A proline at the start of a helix lay at the center of the site on SufE, a bacterial Fe-S cluster assembly protein. Both chains of an antibody Fv closed around its ring, while neighboring loops reached glutamines and glutamates on one side and an arginine and a nonpolar patch on the other.

Target sequence: MEETISRYKEDFDLFPTANDKLEYIFDLGKKHTTLPEEEKNDETFVEGCASAAWLVGKCKDGRLVLRGEGTSEMAKGMLTLLLDIFNNRTPDEILTFDPEKLHEMGVIELLSPVRQQSLEAFLNKVYAYAKRCKEKEIPNES

Starting Fv: VH: EVKLEESGGGLVQPGGSMKLSCVASGFNDKLVFINWVRQSPEKGLEWVAEIRLWFDRGVTYYAESVKGRFTISSDKSKRSVYLQMNNLRAEDTGIYFCSLLQNGVWYWGQGTLVTVSS VL: QAVVTQESALTTSPGETVTLTCRSSTGFNPDIMELNWVQEKPDHLFTGLIGGTNYRVPGVPARFSGSLIGDKAALTITGAQTDDEAIYFCALFYLNQWVFGGGTKLTVL

Predicted complex (target, then binder):
Amino acid sequence: MEETISRYKEDFDLFPTANDKLEYIFDLGKKHTTLPEEEKNDETFVEGCASAAWLVGKCKDGRLVLRGEGTSEMAKGMLTLLLDIFNNRTPDEILTFDPEKLHEMGVIELLSPVRQQSLEAFLNKVYAYAKRCKEKEIPNES
Amino acid sequence: EVKLEESGGGLVQPGGSMKLSCVASGFNDKLVFINWVRQSPEKGLEWVAEIRLWFDRGVTYYAESVKGRFTISSDKSKRSVYLQMNNLRAEDTGIYFCSLLQNGVWYWGQGTLVTVSS
Amino acid sequence: QAVVTQESALTTSPGETVTLTCRSSTGFNPDIMELNWVQEKPDHLFTGLIGGTNYRVPGVPARFSGSLIGDKAALTITGAQTDDEAIYFCALFYLNQWVFGGGTKLTVL
């Protein structure tokens, strides 16, 4: 997790202005993928996001596998970045992660208040999936 | 329910100092944006300072007109946010509101009057 | 710094639909900016109405809605009531700064 954050920090540090960093986030969103319609439901809905977003979490071989869909350009970019950090990690890695380390990339504070609150909503959903994966409440892929 | 109560306003001479307090309750430990906003007849509503609280950490931002003179801070154990105002000027006169933004809802206190006059 | 402009005053009648607008000198991009609406009633009673451009705060009457109209943010009151007479401010967030508009005084007669 921290190695991925460090690589993004290096990438963002190449951009001289706040607007250039934000445009890089939009470029990351070009890799954004969607969820099948049946996976967009009350269980996967991320409560508290400014725009509609869904996050699917499944436990596979002791690791949390995450997929998601956002509906705004910023959400698509941020989701791509956040999934790169959090996907395919153990529950213990996720549950012991200090979320303040996300600020090391130098872009979280550039987000509007509603977007920063969306980030917190995303983190809460990831933590809920990680806790269930550790307690085996989420079906393992068998 | 979020509740905000400002205090500490009053009369002060130019060049003086004053500390405002805001007791805030009913918000959760998630990310919250707490602001000081002042109102005057001459300038209307003017944003002064912001503290972003997540757990025990606070990141602060200031309007250009108050940088270097004002300091926003928090004390989680007292559920309080403070505005230390130094080197006060007549143009700092106004009603100072504590406001709290969380989950898209912007809560406001009743305000405390600050008068900077000789 | 951004300059945020609102109508200084508008007059409407009970039952009519009225739209207040808010324009920023920077333009408005909802992916990187946030615009909120706040109501002021006597004496200095501030209430948040709309957050994040179009989110109606719980407890705010359904007649209030936020939207984007071109490059402006808009607050629409559908079926105005006499107790909607107030001053309405928009507030813009961009790059760690907030800027308030001058406020629109709405008279309902």
């Amino acid at each position: 997790m921290e190695e991925t954050i460090s690589r993004y920090k290096e990438d963002f540090d190449l951009f001289p202005t706040a607007n250039d960093k934000l445009e890089y986030i939009f470029d990351l969103g070009k890799k954004h993928t969607t969820l099948p319609e049946e996976e967009k439901n009350d269980e996967t809905f991320v409560e508290g996001c400014a725009s509609a977003a869904w996050l699917v979490g499944k436990c596979k071989d002791g690791r949390l596998v995450l997929r998601g869909e956002g509906t705004s350009e910023m959400a698509k970019g941020m989701l791509t970045l956040l999934l790169d950090i959090f996907n395919n990690r153990t529950p213990d890695e996720i549950l012991t992660f200090d979320p303040e380390k996300l600020h090391e990339m130098g872009v979280i504070e550039l987000l509007s208040p509603v977007r920063q609150q969306s980030l917190e909503a995303f983190l809460n959903k990831v933590y809920a999936y990680a806790k269930r994966c550790k307690e085996k409440e989420i079906p393992n892929e068998s | 329910e979020v509740k905000l109560e400002e205090s500490g306003g009053g009369l002060v001479q130019p060049g003086g100092s004053m500390k405002l307090s805001c007791v805030a309750s009913g918000f959760n430990d998630k990310l919250v944006f707490i602001n000081w906003v002042r109102q005057s007849p001459e300038k209307g509503l003017e944003w002064v300072a912001e503290i972003r609280l997540w757990f025990d950490r606070g990141v602060t931002y200031y309007a250009e007109s108050v940088k270097g003179r004002f300091t926003i801070s928090s004390d989680k154990s007292k559920r309080s946010v403070y505005l230390q105002m130094n080197n006060l000027r007549a143009e700092d006169t106004g009603i100072y509101f504590c406001s709290l933004l969380q989950n898209g809802v912007w809560y406001w206190g009743q305000g405390t009057l600050v008068t900077v006059s000789s | 710094q951004a300059v945020v402009t609102q109508e200084s005053a508008l007059t409407t009648s009970p039952g009519e639909t009225v739209t207040l607008t808010c324009r920023s000198s920077t333009g408005f991009n909802p992916d990187i900016m946030e615009l909120n609406w706040v109501q002021e009633k006597p004496d200095h009673l501030f209430t948040g109405l709309i957050g994040g451009t179009n989110y109606r705060v719980p407890g705010v009457p359904a007649r209030f809605s936020g939207s984007l109209i071109g490059d402006k943010a808009a607050l629409t009151i559908t079926g105005a009531q006499t107790d909607d007479e107030a001053i309405y401010f928009c507030a813009l967030f961009y790059l760690n700064q907030w800027v308030f508009g001058g406020g629109t005084k709405l008279t309902v007669l």

Every structure and every effect on binding described here was computed, not measured. Numbering is sequential along each chain; antibody residues are marked heavy or light, and unmarked residues belong to SufE. Each candidate was built on the reference, the best design up to that point, and its mutations were kept only if it surpassed that design.

Our calculations indicated that heavy L101F with light F93V disfavored complex formation. Both positions still met P113, but the valine no longer reached S112, and heavy R52 traded its hydrogen bond to the E109 backbone for one to Q116. Shifting bulk from one chain to the other may have unsettled the fit around the proline.

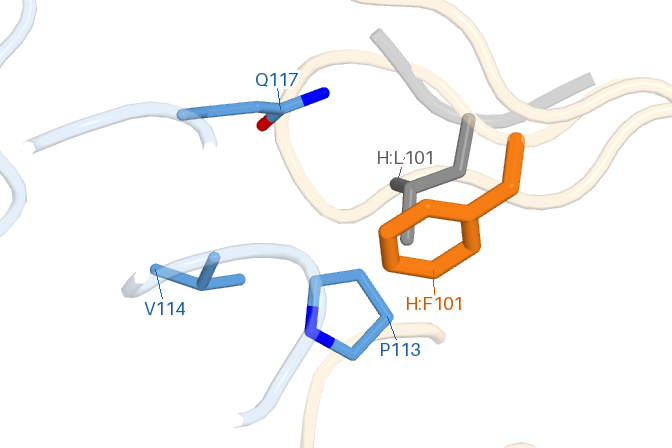
Heavy L101F beside P113, V114 and Q117, with the old side chain in gray, the new in orange and target residues in blue. Throughout, dashed lines are the polar contacts of just the one model drawn; the discussion ignores those that don't recur across predictions.

Following heavy L101A and light E34L, the modelled complex was far less stable. The original leucine had rested on P113, while the glutamate had touched P113 and V114 and hydrogen-bonded to the V114 backbone. No reliable binding geometry emerged, but alanine offers less surface and a leucine side chain cannot hydrogen-bond, so either loss could have mattered.

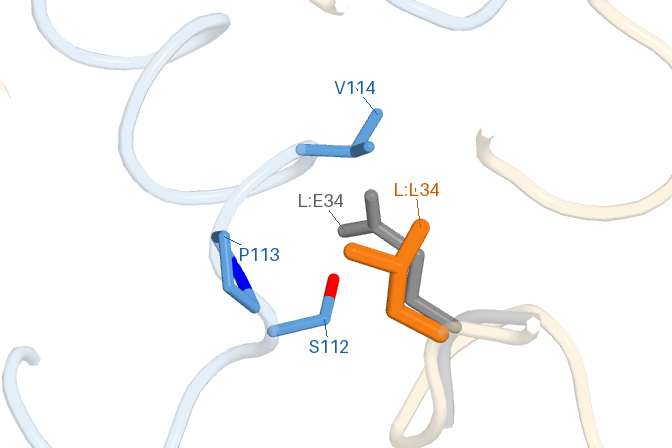
Light E34L near S112, P113 and V114.

With heavy F33I, heavy L101N, light F93Y and light N96L, predicted binding worsened sharply. The first three positions had all bordered P113, whereas the fourth had only grazed E109. The Fv could not be placed with confidence; plausibly, removing a ring and introducing a polar amide spoiled the proline's nonpolar surroundings.

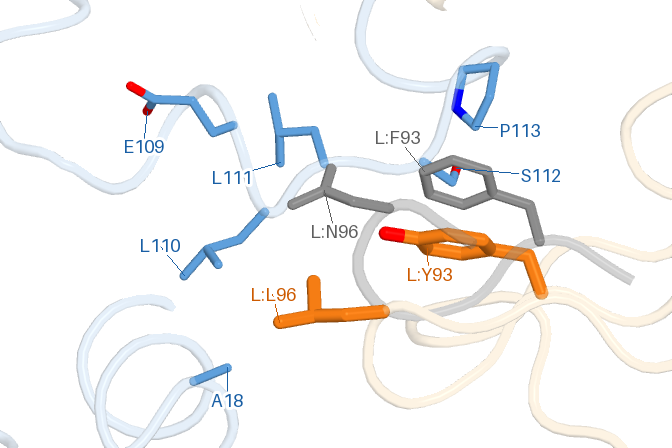
Light F93Y and light N96L with the target stretch from E109 to P113.

Heavy L31R and heavy R57Y were predicted to make the Fv a much looser binder. The new arginine formed a salt bridge with E120, replacing the leucine's contact with Q116 and its backbone hydrogen bond to E120, while the tyrosine stayed against E100. The ion pair apparently did not repay those losses or the removal of a positive charge beside E100.

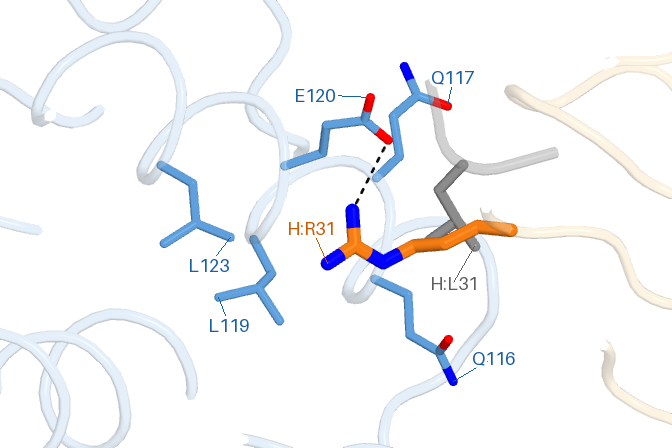
Heavy L31R beside Q116, Q117 and E120.

For the candidate carrying light I32D and light Y94T, computed association was disfavored relative to the reference. Aspartate kept the isoleucine's contact with L22 but not F26, and threonine lost the tyrosine's hydrogen bond to N19. A carboxylate is costly to strip of water, and this nonpolar patch probably offered little in return.

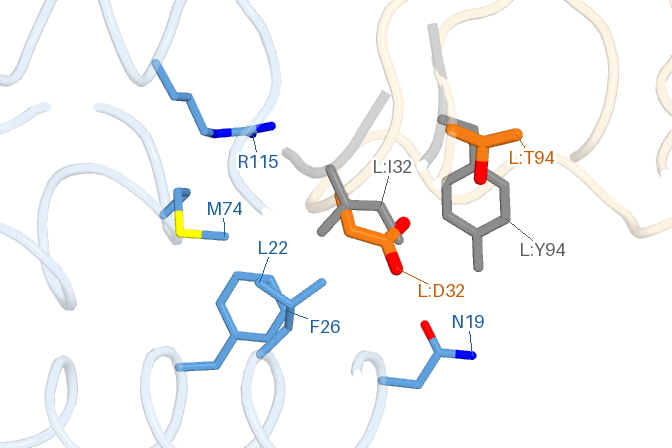
Light I32D and light Y94T near N19, L22 and F26.

Calculations on heavy L31H, heavy F33L, heavy N103S and light D31K indicated that complex formation was strongly disfavored. The heavy positions had engaged P113, Q116, Q117 and E120. Light D31 had hydrogen-bonded to the backbone of E73 and M74 and paired with R115. Reversing its charge was a plausible culprit, although the new structure was too uncertain to interpret.

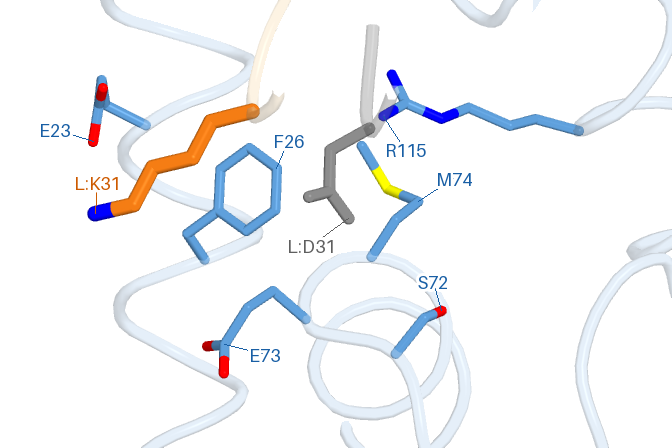
Light D31K among F26, E73, M74 and R115.

After heavy L31F and light Y94R, the predicted complex was less stable. Phenylalanine spread across Q116, L119 and E120 but lacked the leucine's backbone hydrogen bond to E120, while arginine preserved the bond to N19. The broader packing brought no net gain, and the contacts did not clearly show why.

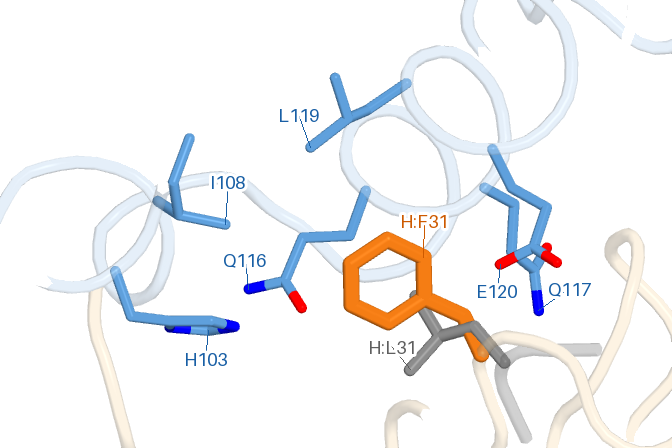
Heavy L31F against Q116, L119 and E120.

With heavy F55Y and heavy G104Y, predicted binding improved. Where phenylalanine had only brushed P99, heavy Y55 lay against it and hydrogen-bonded to E120. Heavy Y104 exchanged the glycine's backbone bond to Q117 for packing against V114. Both rings seemed to cover underused surface, and this candidate became the reference.

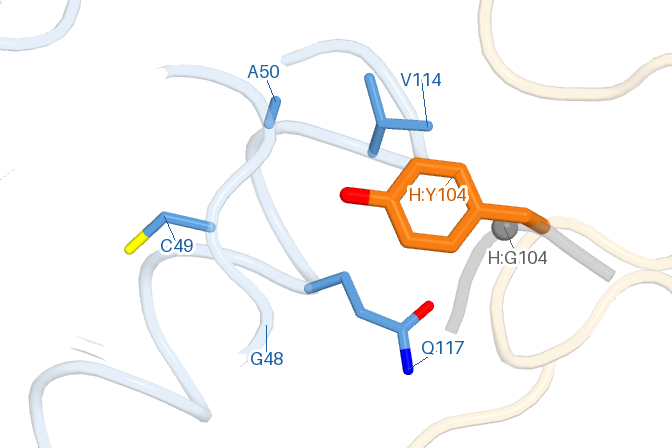
Heavy G104Y near A50, V114 and Q117.

Heavy F33Y, heavy L101T, light F93L and light Y94H together were expected to give a much looser binder. Heavy Y33 added a hydrogen bond to the L111 backbone and heavy T101 stayed on P113, but light L93 left the proline and light H94 let go of N19. The Fv shifted, and heavy W54 lost P99 and E100, suggesting that changes at the center had costs farther out.

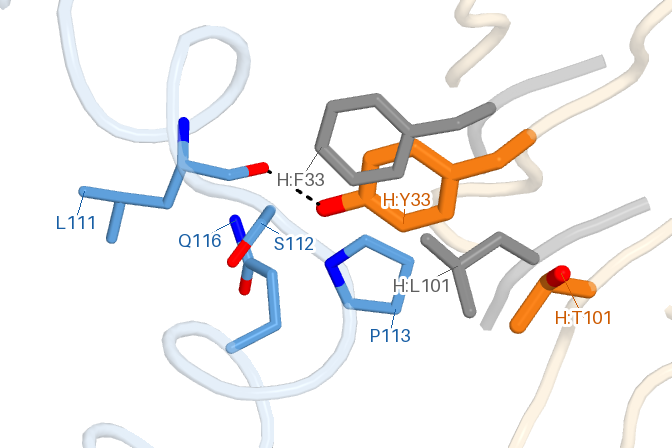
Heavy F33Y and heavy L101T near L111, P113 and Q116, with the old binder laid onto the new pose.

For the Fv bearing heavy Y55H and light D31S, modelled association was less favorable. Histidine scarcely reached P99 and lost the bond to E120. Serine made only a backbone hydrogen bond to R115, giving up the aspartate's salt bridge and its hold on F26, E73 and M74. Either retreat could have accounted for the decline.

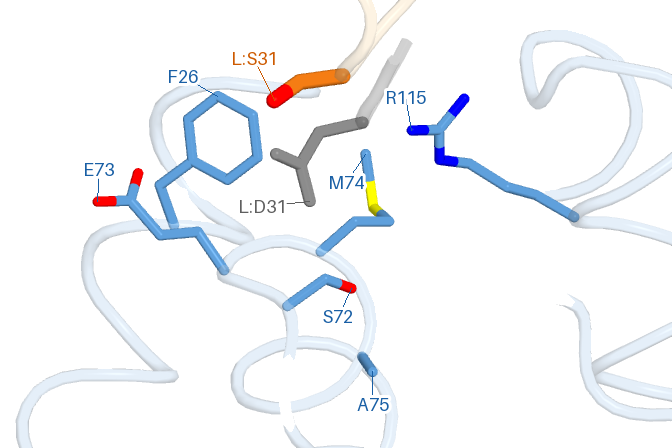
Light D31S with F26, E73, M74 and R115.

Our calculations indicated that heavy V59I, heavy N103D, heavy Y104F and light L95A jointly disfavored the complex. Heavy F104 touched G48, A50 and V114 and bonded to Q117 through its backbone, but heavy D103 lost the asparagine's bond to Q117, and heavy Y55 lost its bond to E120. The other two mutations altered only glancing contacts, so the polar losses may have outweighed the added packing.

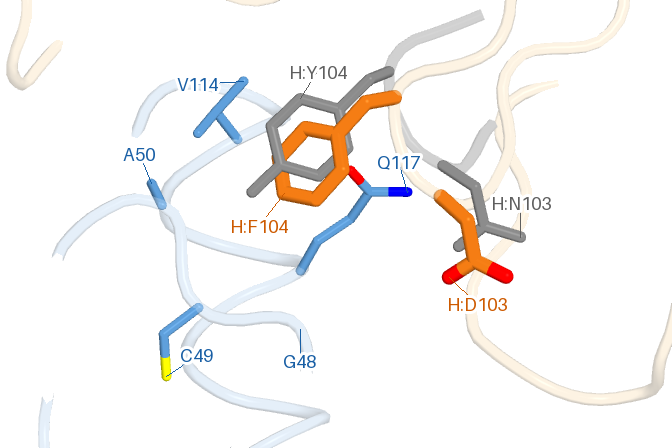
Heavy Y104F and heavy N103D near G48, A50, V114 and Q117.

Following heavy L31V and light I32L, the modelled complex was more stable. Valine moved the contact from Q116 to Q117 and E120, and both it and heavy K30 made backbone hydrogen bonds to E120. Light L32 kept L22 and exchanged F26 for A18 and N19. The smaller valine may have let its loop settle closer to the helix, though neither mutation was tried alone. Both passed into the new reference.

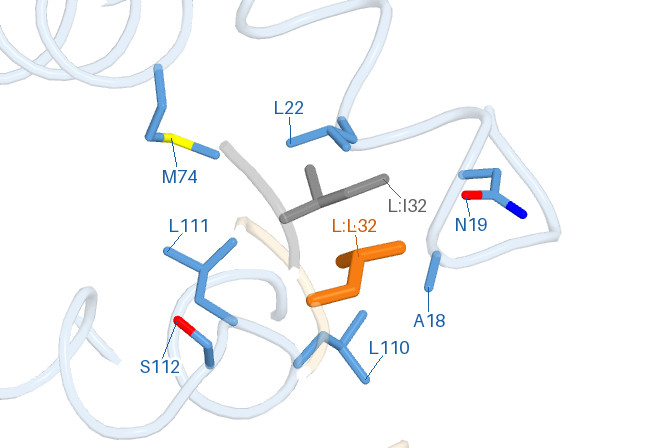
Light I32L beside A18, N19 and L22.

With heavy K30N and heavy R57T, computed binding worsened. Asparagine added a side-chain hydrogen bond to E120, and threonine bonded to E100 through its side chain instead of its backbone. However, two positive charges disappeared from beside these glutamates and the light chain lost two backbone bonds to S112, which perhaps cost more than was gained.

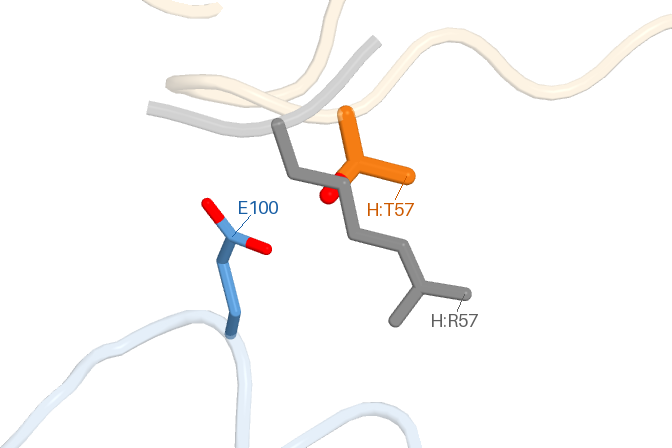
Heavy R57T beside E100.

Heavy Y104Q and light E34D were predicted to loosen binding. The new residues still met V114 and P113, respectively, so the contacts offered no clear explanation. The loss of an aromatic face and the shorter reach of aspartate were both possible causes.

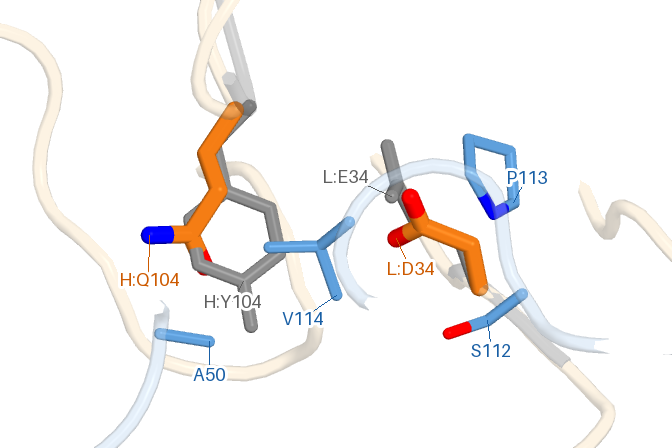
Light E34D and heavy Y104Q around P113 and V114.

For the candidate with heavy D29V and light N96S, computed association fell below that of the reference. Valine removed a negative charge close to E120 but hardly touched that residue, and light S96 stayed at the fringe of E109, like the asparagine before it. Relieving repulsion would ordinarily help, and these contacts left the result unexplained.

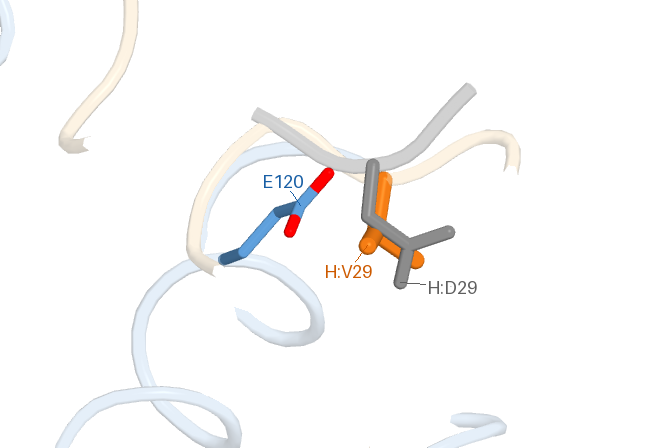
Heavy D29V near E120.

The calculations indicated that heavy D29S, heavy F33V, heavy R57T and light F93Y together favored complex formation. Serine replaced the like-charge encounter at E120 with a hydrogen bond, and threonine added a side-chain bond to E100 and a contact with H103. Heavy V33 kept P113 but released Q116 and Q117, possibly making room for heavy W54, which gained L102 and Q116. Light Y93 stayed on S112 and P113. Heavy R57T and light F93Y had each appeared in a poorer candidate, so the gain could be assigned only to the whole set, which entered the reference.

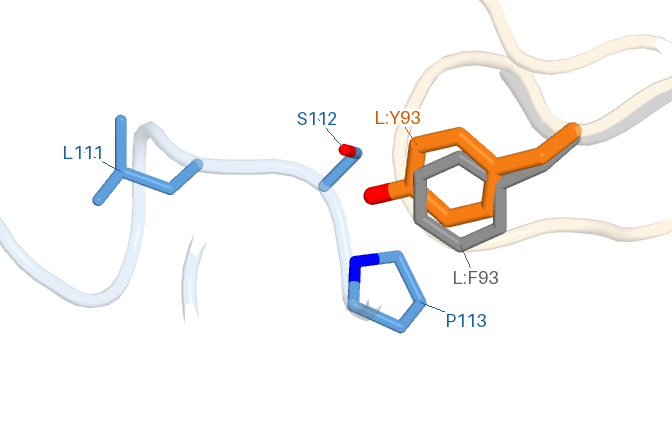
Light F93Y beside L111, S112 and P113, with the old binder superimposed on the new pose.

Following light P30D and light M33E, the predicted complex was about equally stable. Glutamate formed a salt bridge with R115 where methionine had made no lasting contact, but aspartate lost the proline's backbone bond to that arginine, and neighboring residues released M74 and L22. Gains and losses apparently cancelled, and the reference stood.

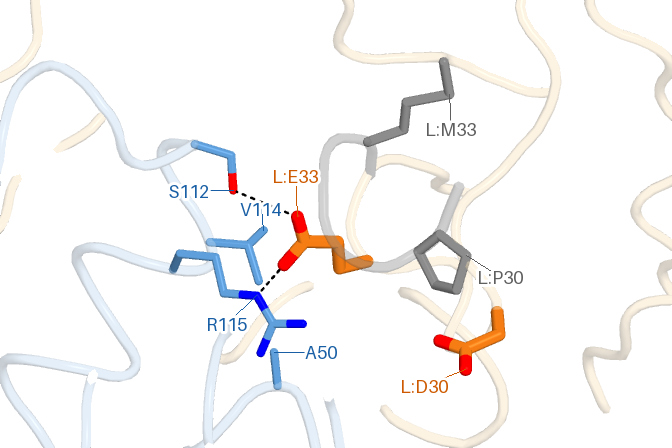
Light M33E and light P30D near V114 and R115, with the old binder overlaid on the new pose.

The best design therefore carried heavy D29S, L31V, F33V, F55Y, R57T and G104Y, together with light I32L and F93Y. It was predicted to bind far better than the starting Fv, through a confidently modelled interface.

Final Fv: VH: EVKLEESGGGLVQPGGSMKLSCVASGFNSKVVVINWVRQSPEKGLEWVAEIRLWYDTGVTYYAESVKGRFTISSDKSKRSVYLQMNNLRAEDTGIYFCSLLQNYVWYWGQGTLVTVSS VL: QAVVTQESALTTSPGETVTLTCRSSTGFNPDLMELNWVQEKPDHLFTGLIGGTNYRVPGVPARFSGSLIGDKAALTITGAQTDDEAIYFCALYYLNQWVFGGGTKLTVL

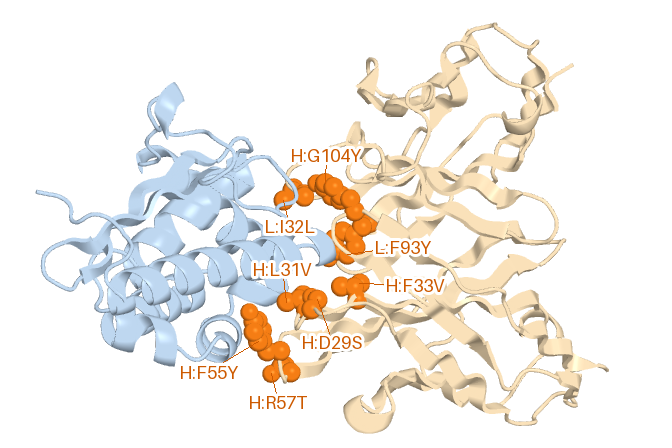
The final complex, with SufE in pale blue, the Fv in pale orange and side chains that differ from the start as orange spheres.

The predictions favored a close, largely nonpolar fit around S112, P113 and V114, supplied by heavy V33, heavy L101, and aromatic rings at heavy 104 and light 93, with light E34 adding a hydrogen bond. On one flank they favored aromatic heavy W54 and heavy Y55 against P99 and L123, a compact aliphatic residue at heavy 31, and neutral hydrogen-bonding residues at heavy 29, 57 and 103, facing E120, E100 and Q117 respectively. On the other they favored light D31 against the backbone of E73 and M74, and an aliphatic residue at light 32 against L22.

Because mutations always came in groups, these preferences remained inferences. The changes to avoid, on the same evidence, were replacing heavy L101, light D31, light E34 or light Y94, enlarging heavy 31, and placing a charge on the patch formed by L22 and F26. An added salt bridge brought no predicted gain when existing packing and backbone hydrogen bonds were lost along with it.